The target was a bacterial transposase IS200-like domain-containing protein, or possibly one domain of it: MLKRYEHRPAHLLLNNASYFITGSIYLKRHLLNDQLKEQLTALLQQTFTEFSWTLEHWVVLNNHYHLMAFSHKGEDLPKIIGRVHYQSGQLIRKAYPSNLPAWWNYWDYCPRDEKDYLIHLNYLLNNPVKHGYTKNLADYPFSSFHQHIEKVGRENLRRQFSDNPKYQSLILTEDDF

The starting design was a 76-residue minibinder: MERSYKDVIDLDDYDLDDEGIYYILSTFVRFYGYDFDQEEMFRVRLALLEEAKKSGFVEEVFSDEALEELIDSVLN

This is the structural model for those sequences.
Amino acid sequence: MLKRYEHRPAHLLLNNASYFITGSIYLKRHLLNDQLKEQLTALLQQTFTEFSWTLEHWVVLNNHYHLMAFSHKGEDLPKIIGRVHYQSGQLIRKAYPSNLPAWWNYWDYCPRDEKDYLIHLNYLLNNPVKHGYTKNLADYPFSSFHQHIEKVGRENLRRQFSDNPKYQSLILTEDDF
Amino acid sequence: MERSYKDVIDLDDYDLDDEGIYYILSTFVRFYGYDFDQEEMFRVRLALLEEAKKSGFVEEVFSDEALEELIDSVLN
Repeated sequence: MLKRYEHRPAHLLLNNASYFITGSIYLKRHLLNDQLKEQLTALLQQTFTEFSWTLEHWVVLNNHYHLMAFSHKGEDLPKIIGRVHYQSGQLIRKAYPSNLPAWWNYWDYCPRDEKDYLIHLNYLLNNPVKHGYTKNLADYPFSSFHQHIEKVGRENLRRQFSDNPKYQSLILTEDDF
Repeated sequence: MERSYKDVIDLDDYDLDDEGIYYILSTFVRFYGYDFDQEEMFRVRLALLEEAKKSGFVEEVFSDEALEELIDSVLN
């Protein structure tokens, strides 16, 4: 099927704003073993810090990740993700040689308000349960869940989930992981 | 349009091999809102790699105009 390709205006990238970010492994291959998940998480934290962004939350699964980050200069986002994907891609392709790229793409979304932020945060934190990796989030190690529950406490986290239930029906652009 | 995808990428972050060229192309595609599927991206990536090798990886291959022309020639 032929597509029409139109030159579109540049995407506006907001400064000092929250970003919900999803990255996907090419063809959704399950290439992120435990060591690669640790290496990717460290690289994400390091690279966001280098650009003065705050990586607030993360979860890393076998074939994708979700992040919540607070921007300094929004136009840094392609530089940050590009560097992370290139450097982690070299690690992935060393472990699993292929003529395919390691990463497919990433998507970003700025939550509209605090309620929308919490809906997306709940989606992020619950992702290991959604994809069947665990029945109990405390058992999944590659997530900022552990730092978050320590910071806010069990009762406040329970309320966060119960007061913001729409994460259960949230639909993302590339949601068939 | 006054802006270029080069405003949001540092080409020095990438070796100009098959993977580096993919991420340069991915930035271009995302910046201008092209809606490629994975097969289309793979085809354009291969063509770009071949064009870059033929030219000796000169900067002109990565200009906005050169990439637009390459995409059109490969997919249309």

The site spanned a helical stretch of the target from E75 to R93, a loop and strand from N99 to D108, the loop holding Y26 and L27, and the N-terminal segment. It mixed aromatic side chains, such as Y86 and W104, with basic ones, such as R83 and R93. The binder met it mainly with its opening loop, its first two helices and the loop between them.

Every structure here came from computation, and each gain, loss or tie is an estimate rather than a measurement. Each trial made a pair of changes to the incumbent, the best binder up to that point.

Trial 1 made S26M in the first helix and E68K in the third. The serine only grazed the target's W104 and N105, and the glutamate grazed its H7. Predicted binding was improved, and the variant became the incumbent. M26 rested against target W104 and N105, while K68 held no lasting contact. The longer, flexible methionine probably filled space that serine left open, though the lysine may have contributed.

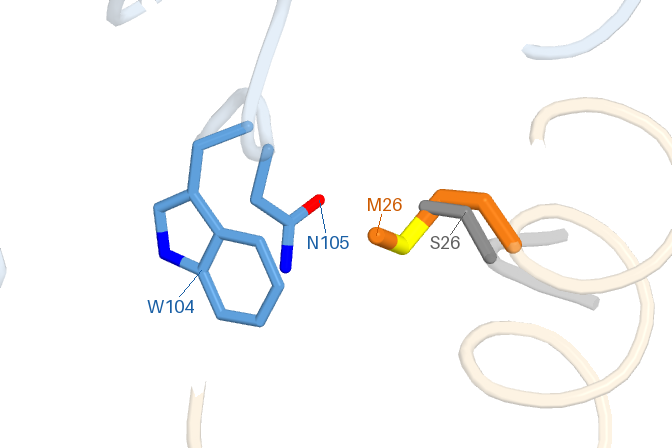
S26M beside target W104 and N105, with the old side chain in gray, the new one in orange and target residues in blue. Here and below, any dashes link polar atoms that lie close in one sampled model; the text follows the consensus of the predictions, so the two can differ.

Trial 2 combined E19A and Y22R in the first helix. E19 lay against the target's Y86, formed a salt bridge with its R93 and hydrogen bonded to its A102 backbone. Y22 covered target P101 and bonded to the backbone of W103 and W104. Predicted affinity decreased sharply. Alanine merely brushed target Y86, and arginine kept the P101 and W103 contacts but missed W104. Losing an acid while adding a base probably suited this positively charged patch poorly.

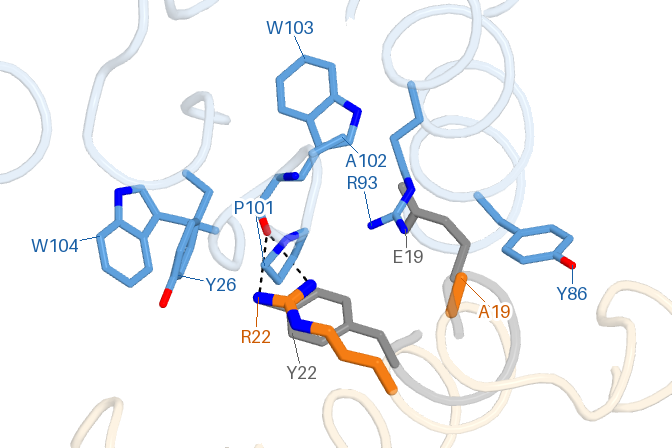
Y22R and E19A, with target residues including Y86, R93, P101 and W104.

In trial 3, the changes were D15W in the opening loop and E40Q in the second helix. D15 hydrogen bonded to the target's Y86, and E40 paired with its K3. The variant was predicted to bind much worse. W15 leaned on target Y86 and kept the backbone bond, but the side-chain bond was gone, as was the salt bridge at position 40. The added aromatic surface apparently could not make up for these polar contacts.

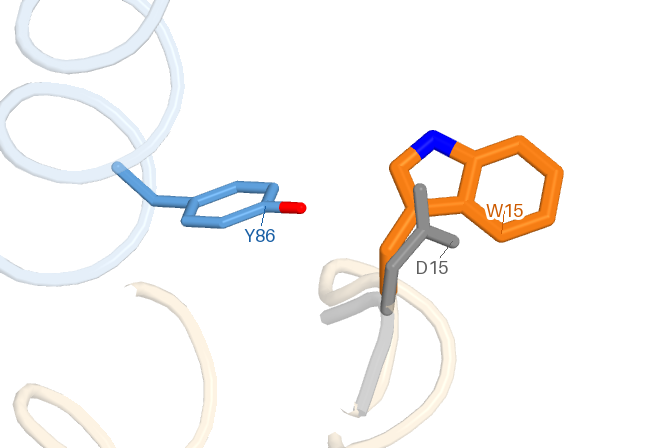
D15W next to target Y86.

Trial 4 paired D17E with E19A. D17, just before the first helix, lightly touched the target's Y86 and Q90, while E19 bridged to its R93. Predicted binding was greatly reduced, and the variant could not be placed reliably on the target. Since D17E preserved the charge, the missing E19 carboxylate was the likelier cause.

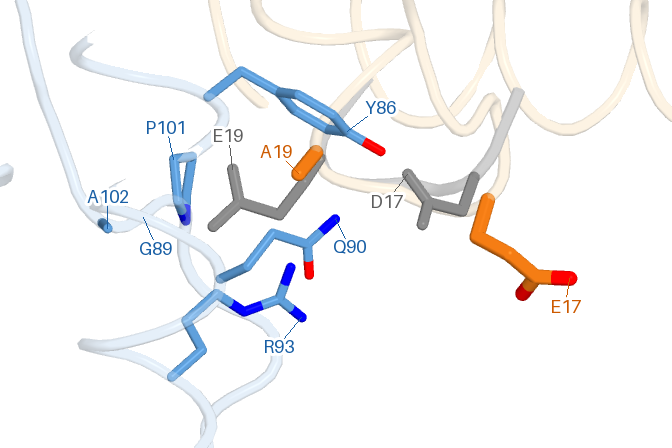
E19A and D17E laid onto the earlier design's pose, near target Y86, Q90 and R93.

Trial 5 tried E19R and D37N, reversing the charge that faced the target's R93 and neutralizing a loop aspartate that skimmed its W104. The pair was predicted to weaken binding severely. N37 still skimmed the tryptophan, but R19 now sat against target R93, and the binder's Y22 and Y23 lost bonds to the target backbone. Repulsion between the arginines may have unsettled the helix.

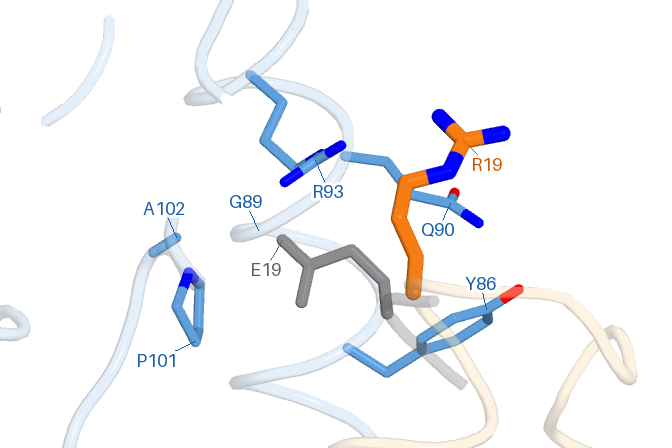
E19R with target residues including Y86, R93 and A102.

Trial 6 altered the opening loop with R3N and Y14R. R3 formed a salt bridge with the target's E75, and Y14 lay over its G82 and Y86, bonding to the glycine backbone. This design was far inferior by the score and had no dependable modelled pose. Glycine leaves a flat spot on a helix that a ring can cover, so arginine may have fitted poorly there, but the lost salt bridge could also have mattered.

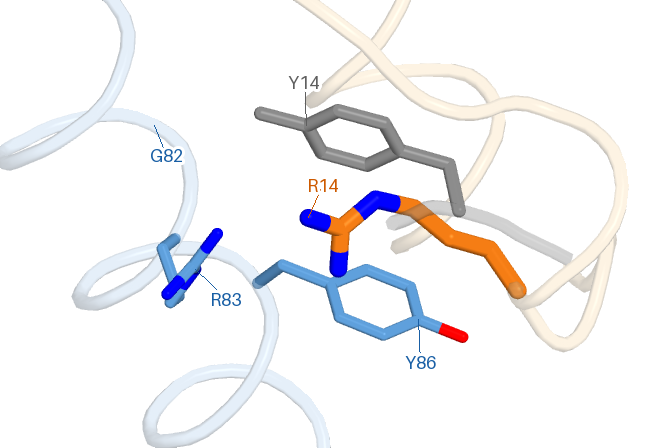
Y14R beside target G82, R83 and Y86.

Trial 7 introduced Y34F in the loop after the first helix and L75T in the third helix. Neither old residue held a persistent target contact in the incumbent. Predicted binding was essentially unchanged, and the incumbent stayed. F34 settled against the target's Y5, and T75 brushed its L2. These peripheral contacts seemed to count for little.

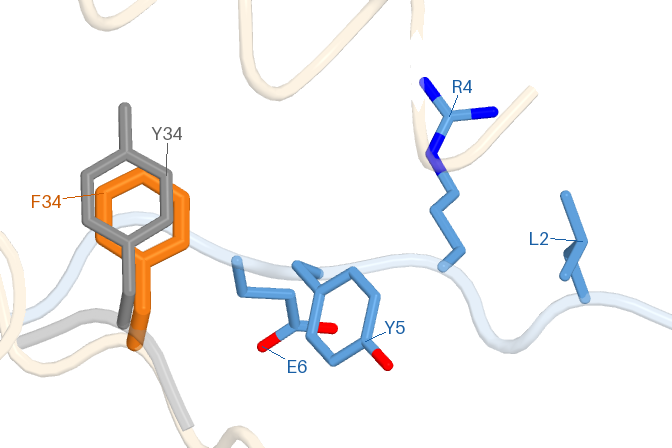
Y34F near target L2, R4, Y5 and E6.

Trial 8 brought E19L together with D72F. E19 was the partner of the target's R93, and D72, in the third helix, only glanced off its L2. Predicted affinity fell steeply. F72 found no stable partner, whereas leucine nestled among target Y86, G89, Q90 and R93. It could form neither the salt bridge nor the bond to target A102, which suggested that filling this space was not enough.

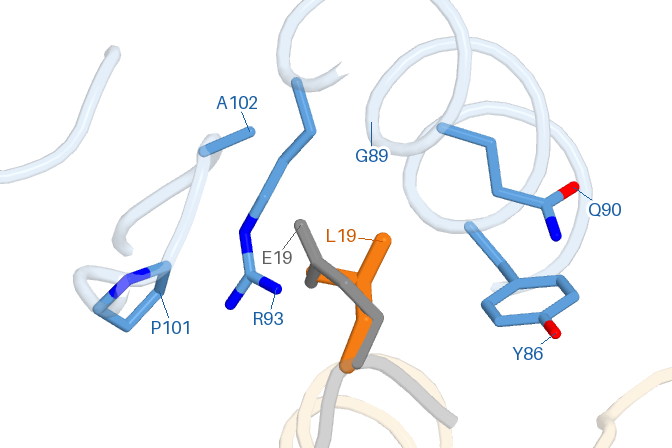
E19L among target Y86, G89, Q90, R93, P101 and A102.

For trial 9, D13M accompanied Y22R. D13, in the opening loop, paired with the target's R83, and Y22 sat over its P101. The variant was predicted to bind far worse, with no trustworthy placement. It gave up both a charge pair and a ring against proline, a contact that aromatic side chains often favor, and either loss could have been responsible.

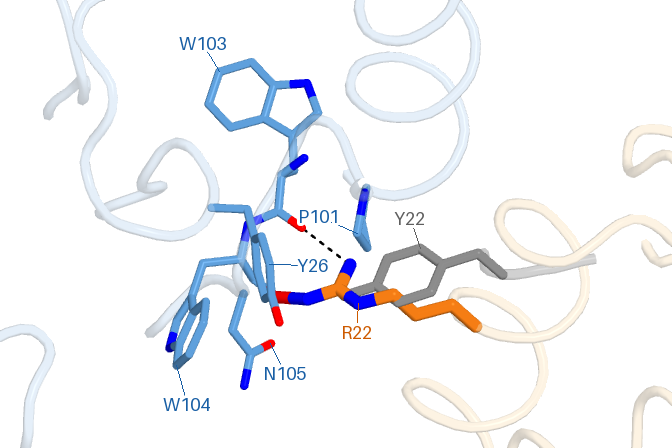
Y22R with target residues including P101, W103 and W104.

Trial 10 made R30H and Q38E. From the first helix, R30 hydrogen bonded to the target's N105 and Y106 and formed a salt bridge with its D108. From the second, Q38 bonded to target Y26 and L27 and lay against W104. Predicted binding was much reduced, and the pose became uncertain. Histidine probably lacked the reach and charge of arginine, while glutamate lacked the amide that can donate a hydrogen bond to a backbone carbonyl.

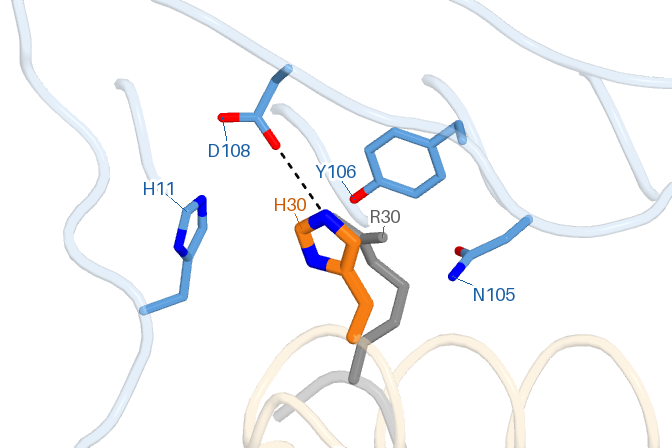
R30H near target H11, N105, Y106 and D108.

Trial 11 put D18L and Y23F into the first helix. D18 paired with the target's R93. Y23 fitted against its H85, Y86 and W103 and bonded to the W103 backbone. Together the changes were predicted to weaken binding greatly, and no convincing pose emerged. Both stripped away polar groups, so a lost salt bridge, a lost hydroxyl bond or both may explain it.

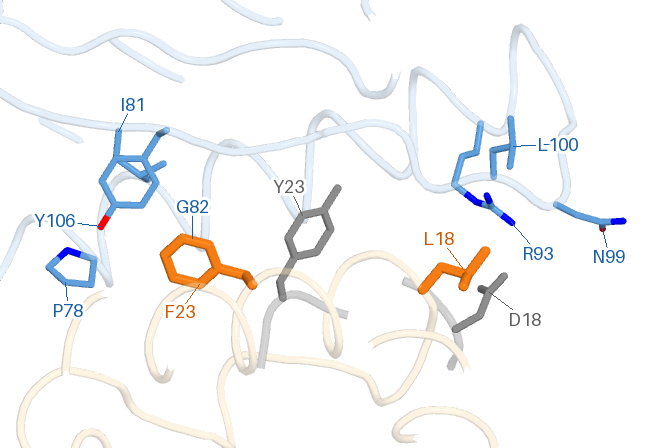
Y23F and D18L, with target residues including G82, R93, L100 and Y106.

Trial 12 combined I9S and M41W. I9, in the opening loop, had only a glancing contact with the target's K79, and M41, in the second helix, rested on its W104. Predicted affinity dropped a long way, leaving the binder without a reliable placement. Tryptophan may have been too bulky for the methionine's space, or serine may have loosened the binder's loop.

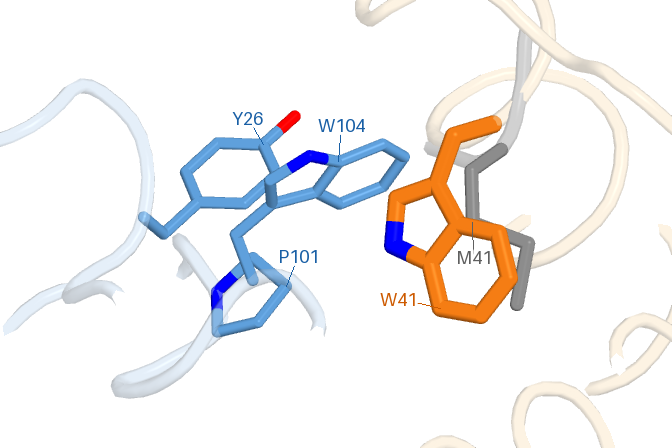
M41W laid onto the earlier design's pose, near target Y26, P101 and W104.

In trial 13, Y22K and R30D replaced the ring over the target's P101 and the arginine paired with its D108. The result was far inferior by the score, and its pose was unresolved. Lysine, like arginine before it, offered no aromatic face at position 22, and D30 would be expected to repel target D108.

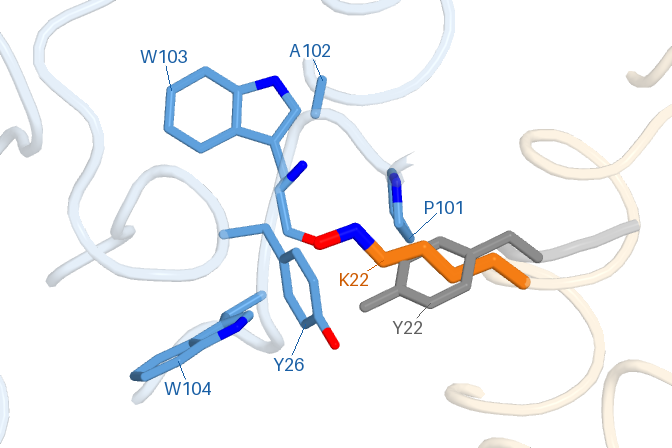
Y22K beside target Y26, P101, A102, W103 and W104.

Trial 14 tried Y32H, at the end of the first helix, and R45N, in the second. Y32 had no consistent target contact, while R45 lay against the target's P101 and bonded to its N99 backbone. Predicted affinity increased, and this variant took over as the incumbent. H32 lightly touched target E6, H7 and R8, and N45 held no regular contact, so new contacts hardly explained the gain. R45 had been close to target R93 in the starting model, and removing it may have eased repulsion, but neither change was tested alone.

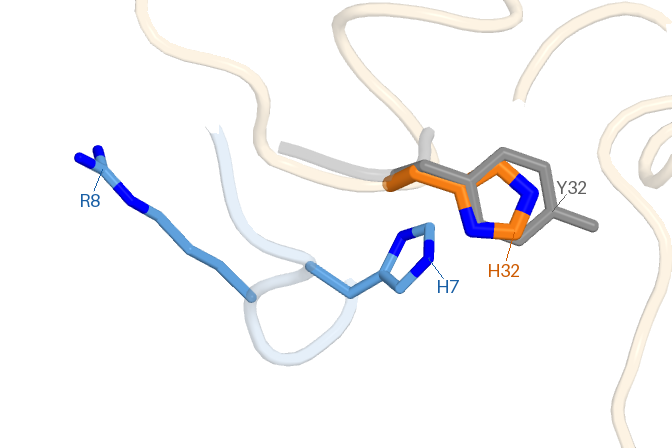
Y32H next to target H7 and R8.

Trial 15 made D7Y in the opening loop and R43M in the second helix. D7 just reached the target's K79, and R43 had no lasting partner on the target. Predicted binding was heavily reduced, with no credible pose. Such faint contacts did not account for the loss, though the binder's own fold might have depended on either residue.

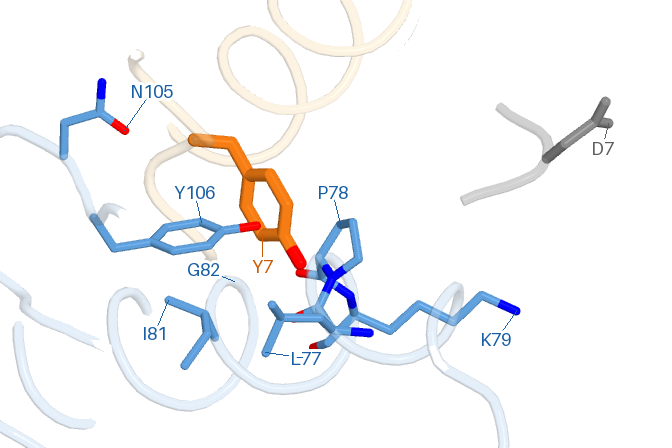
D7Y laid onto the earlier design's pose, with target residues including P78, K79 and G82.

Trial 16 combined D17L and E19K. D17 skimmed the target's Y86, and E19 still held its R93 and the A102 backbone. The design was predicted to bind much worse and could not be positioned with confidence. Lysine would bring a like charge toward target R93, and, as with every other replacement at position 19, the carboxylate was gone.

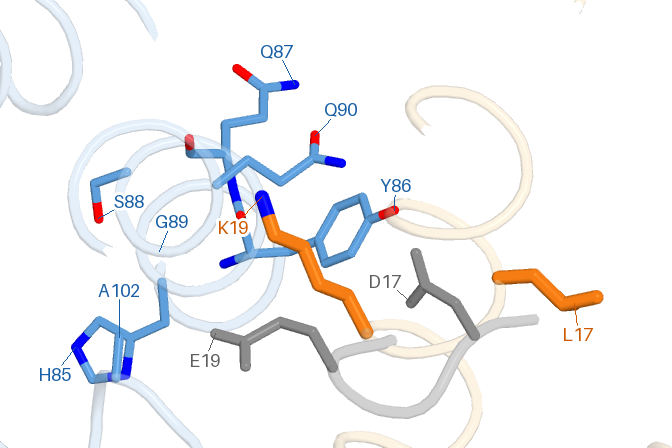
E19K and D17L laid onto the earlier design's pose, with target residues including Y86, G89, Q90 and A102.

Trial 17 changed two loop tyrosines through Y14F and Y34S. Y14 covered the target's G82 and Y86 and bonded to the G82 backbone, while Y34 now leaned on its Y5. Predicted affinity decreased greatly. F14 kept only the contact with target Y86, and S34 traded its ring contact for a bond to the target's R4 backbone. The binder's D17 gained bonds, but its Y23 and R30 lost some. The hydroxyl of Y14, also absent in Y14R, may have helped seat the loop, although Y34S could share the blame.

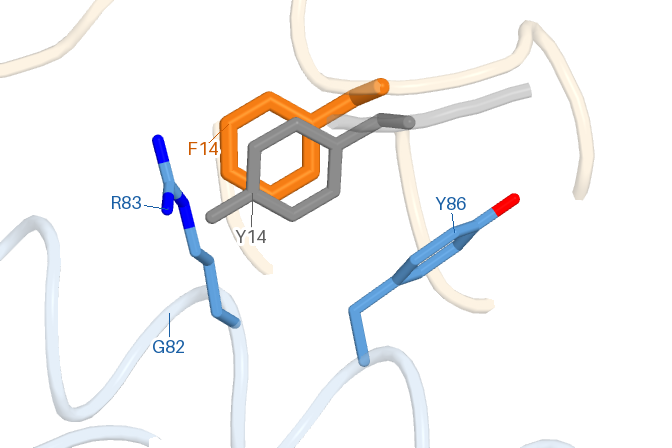
Y14F beside target G82, R83 and Y86.

Trial 18 made F36I in the loop before the second helix and N76W at the C terminus. F36 rested against the target's Y5, and N76 grazed its K3 and Y5. Predicted binding stayed about level, so the incumbent was retained. I36 brushed target W104, W76 found no steady partner, and the binder's E40 regained its salt bridge with target K3. This edge of the interface again seemed tolerant.

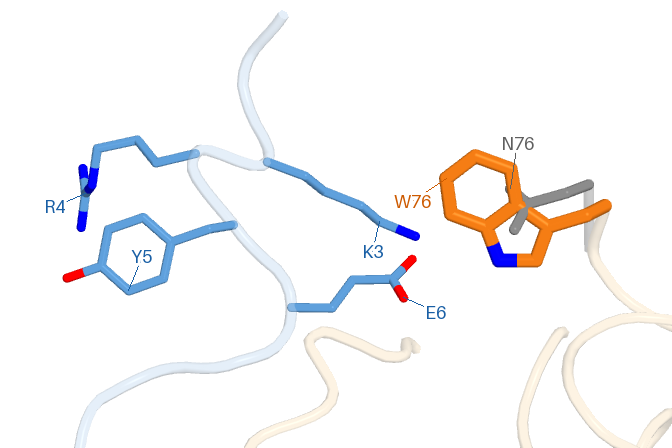
N76W near target K3, R4, Y5 and E6.

The best design overall came from trial 14 and carried S26M, Y32H, R45N and E68K. It had a confidently modelled interface and was predicted to bind far better than the start: MERSYKDVIDLDDYDLDDEGIYYILMTFVRFHGYDFDQEEMFRVNLALLEEAKKSGFVEEVFSDEALKELIDSVLN

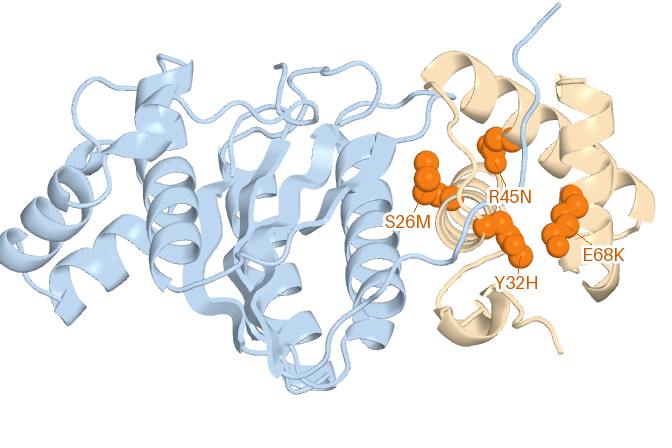
The whole final complex, with the target in pale blue, the binder in pale orange and side chains that differ from the start as orange spheres.

The predictions favored a binder whose opening loop and first helix matched the target's charges, with the caveat that all changes came in pairs. The strongest case was for glutamate at position 19, facing target R93: every variant with alanine, leucine, arginine or lysine there fared far worse. The models also supported keeping the binder's D18 near target R93, D13 near R83, D15 near Y86 and R30 reaching toward D108.

Among these charged contacts, the predictions favored tyrosines at binder positions 14, 22 and 23, each offering a ring and a bond to the target backbone. Around target W104, they favored flexible methionines at 26 and 41 and glutamine at 38. Positions 34, 36, 75 and 76, near the target's N terminus, tolerated some substitutions, though without gain. The choices that the predictions disfavored were positive charge near target R93, hydrophobic replacements for paired acids, and phenylalanine where a tyrosine bonded to the target backbone.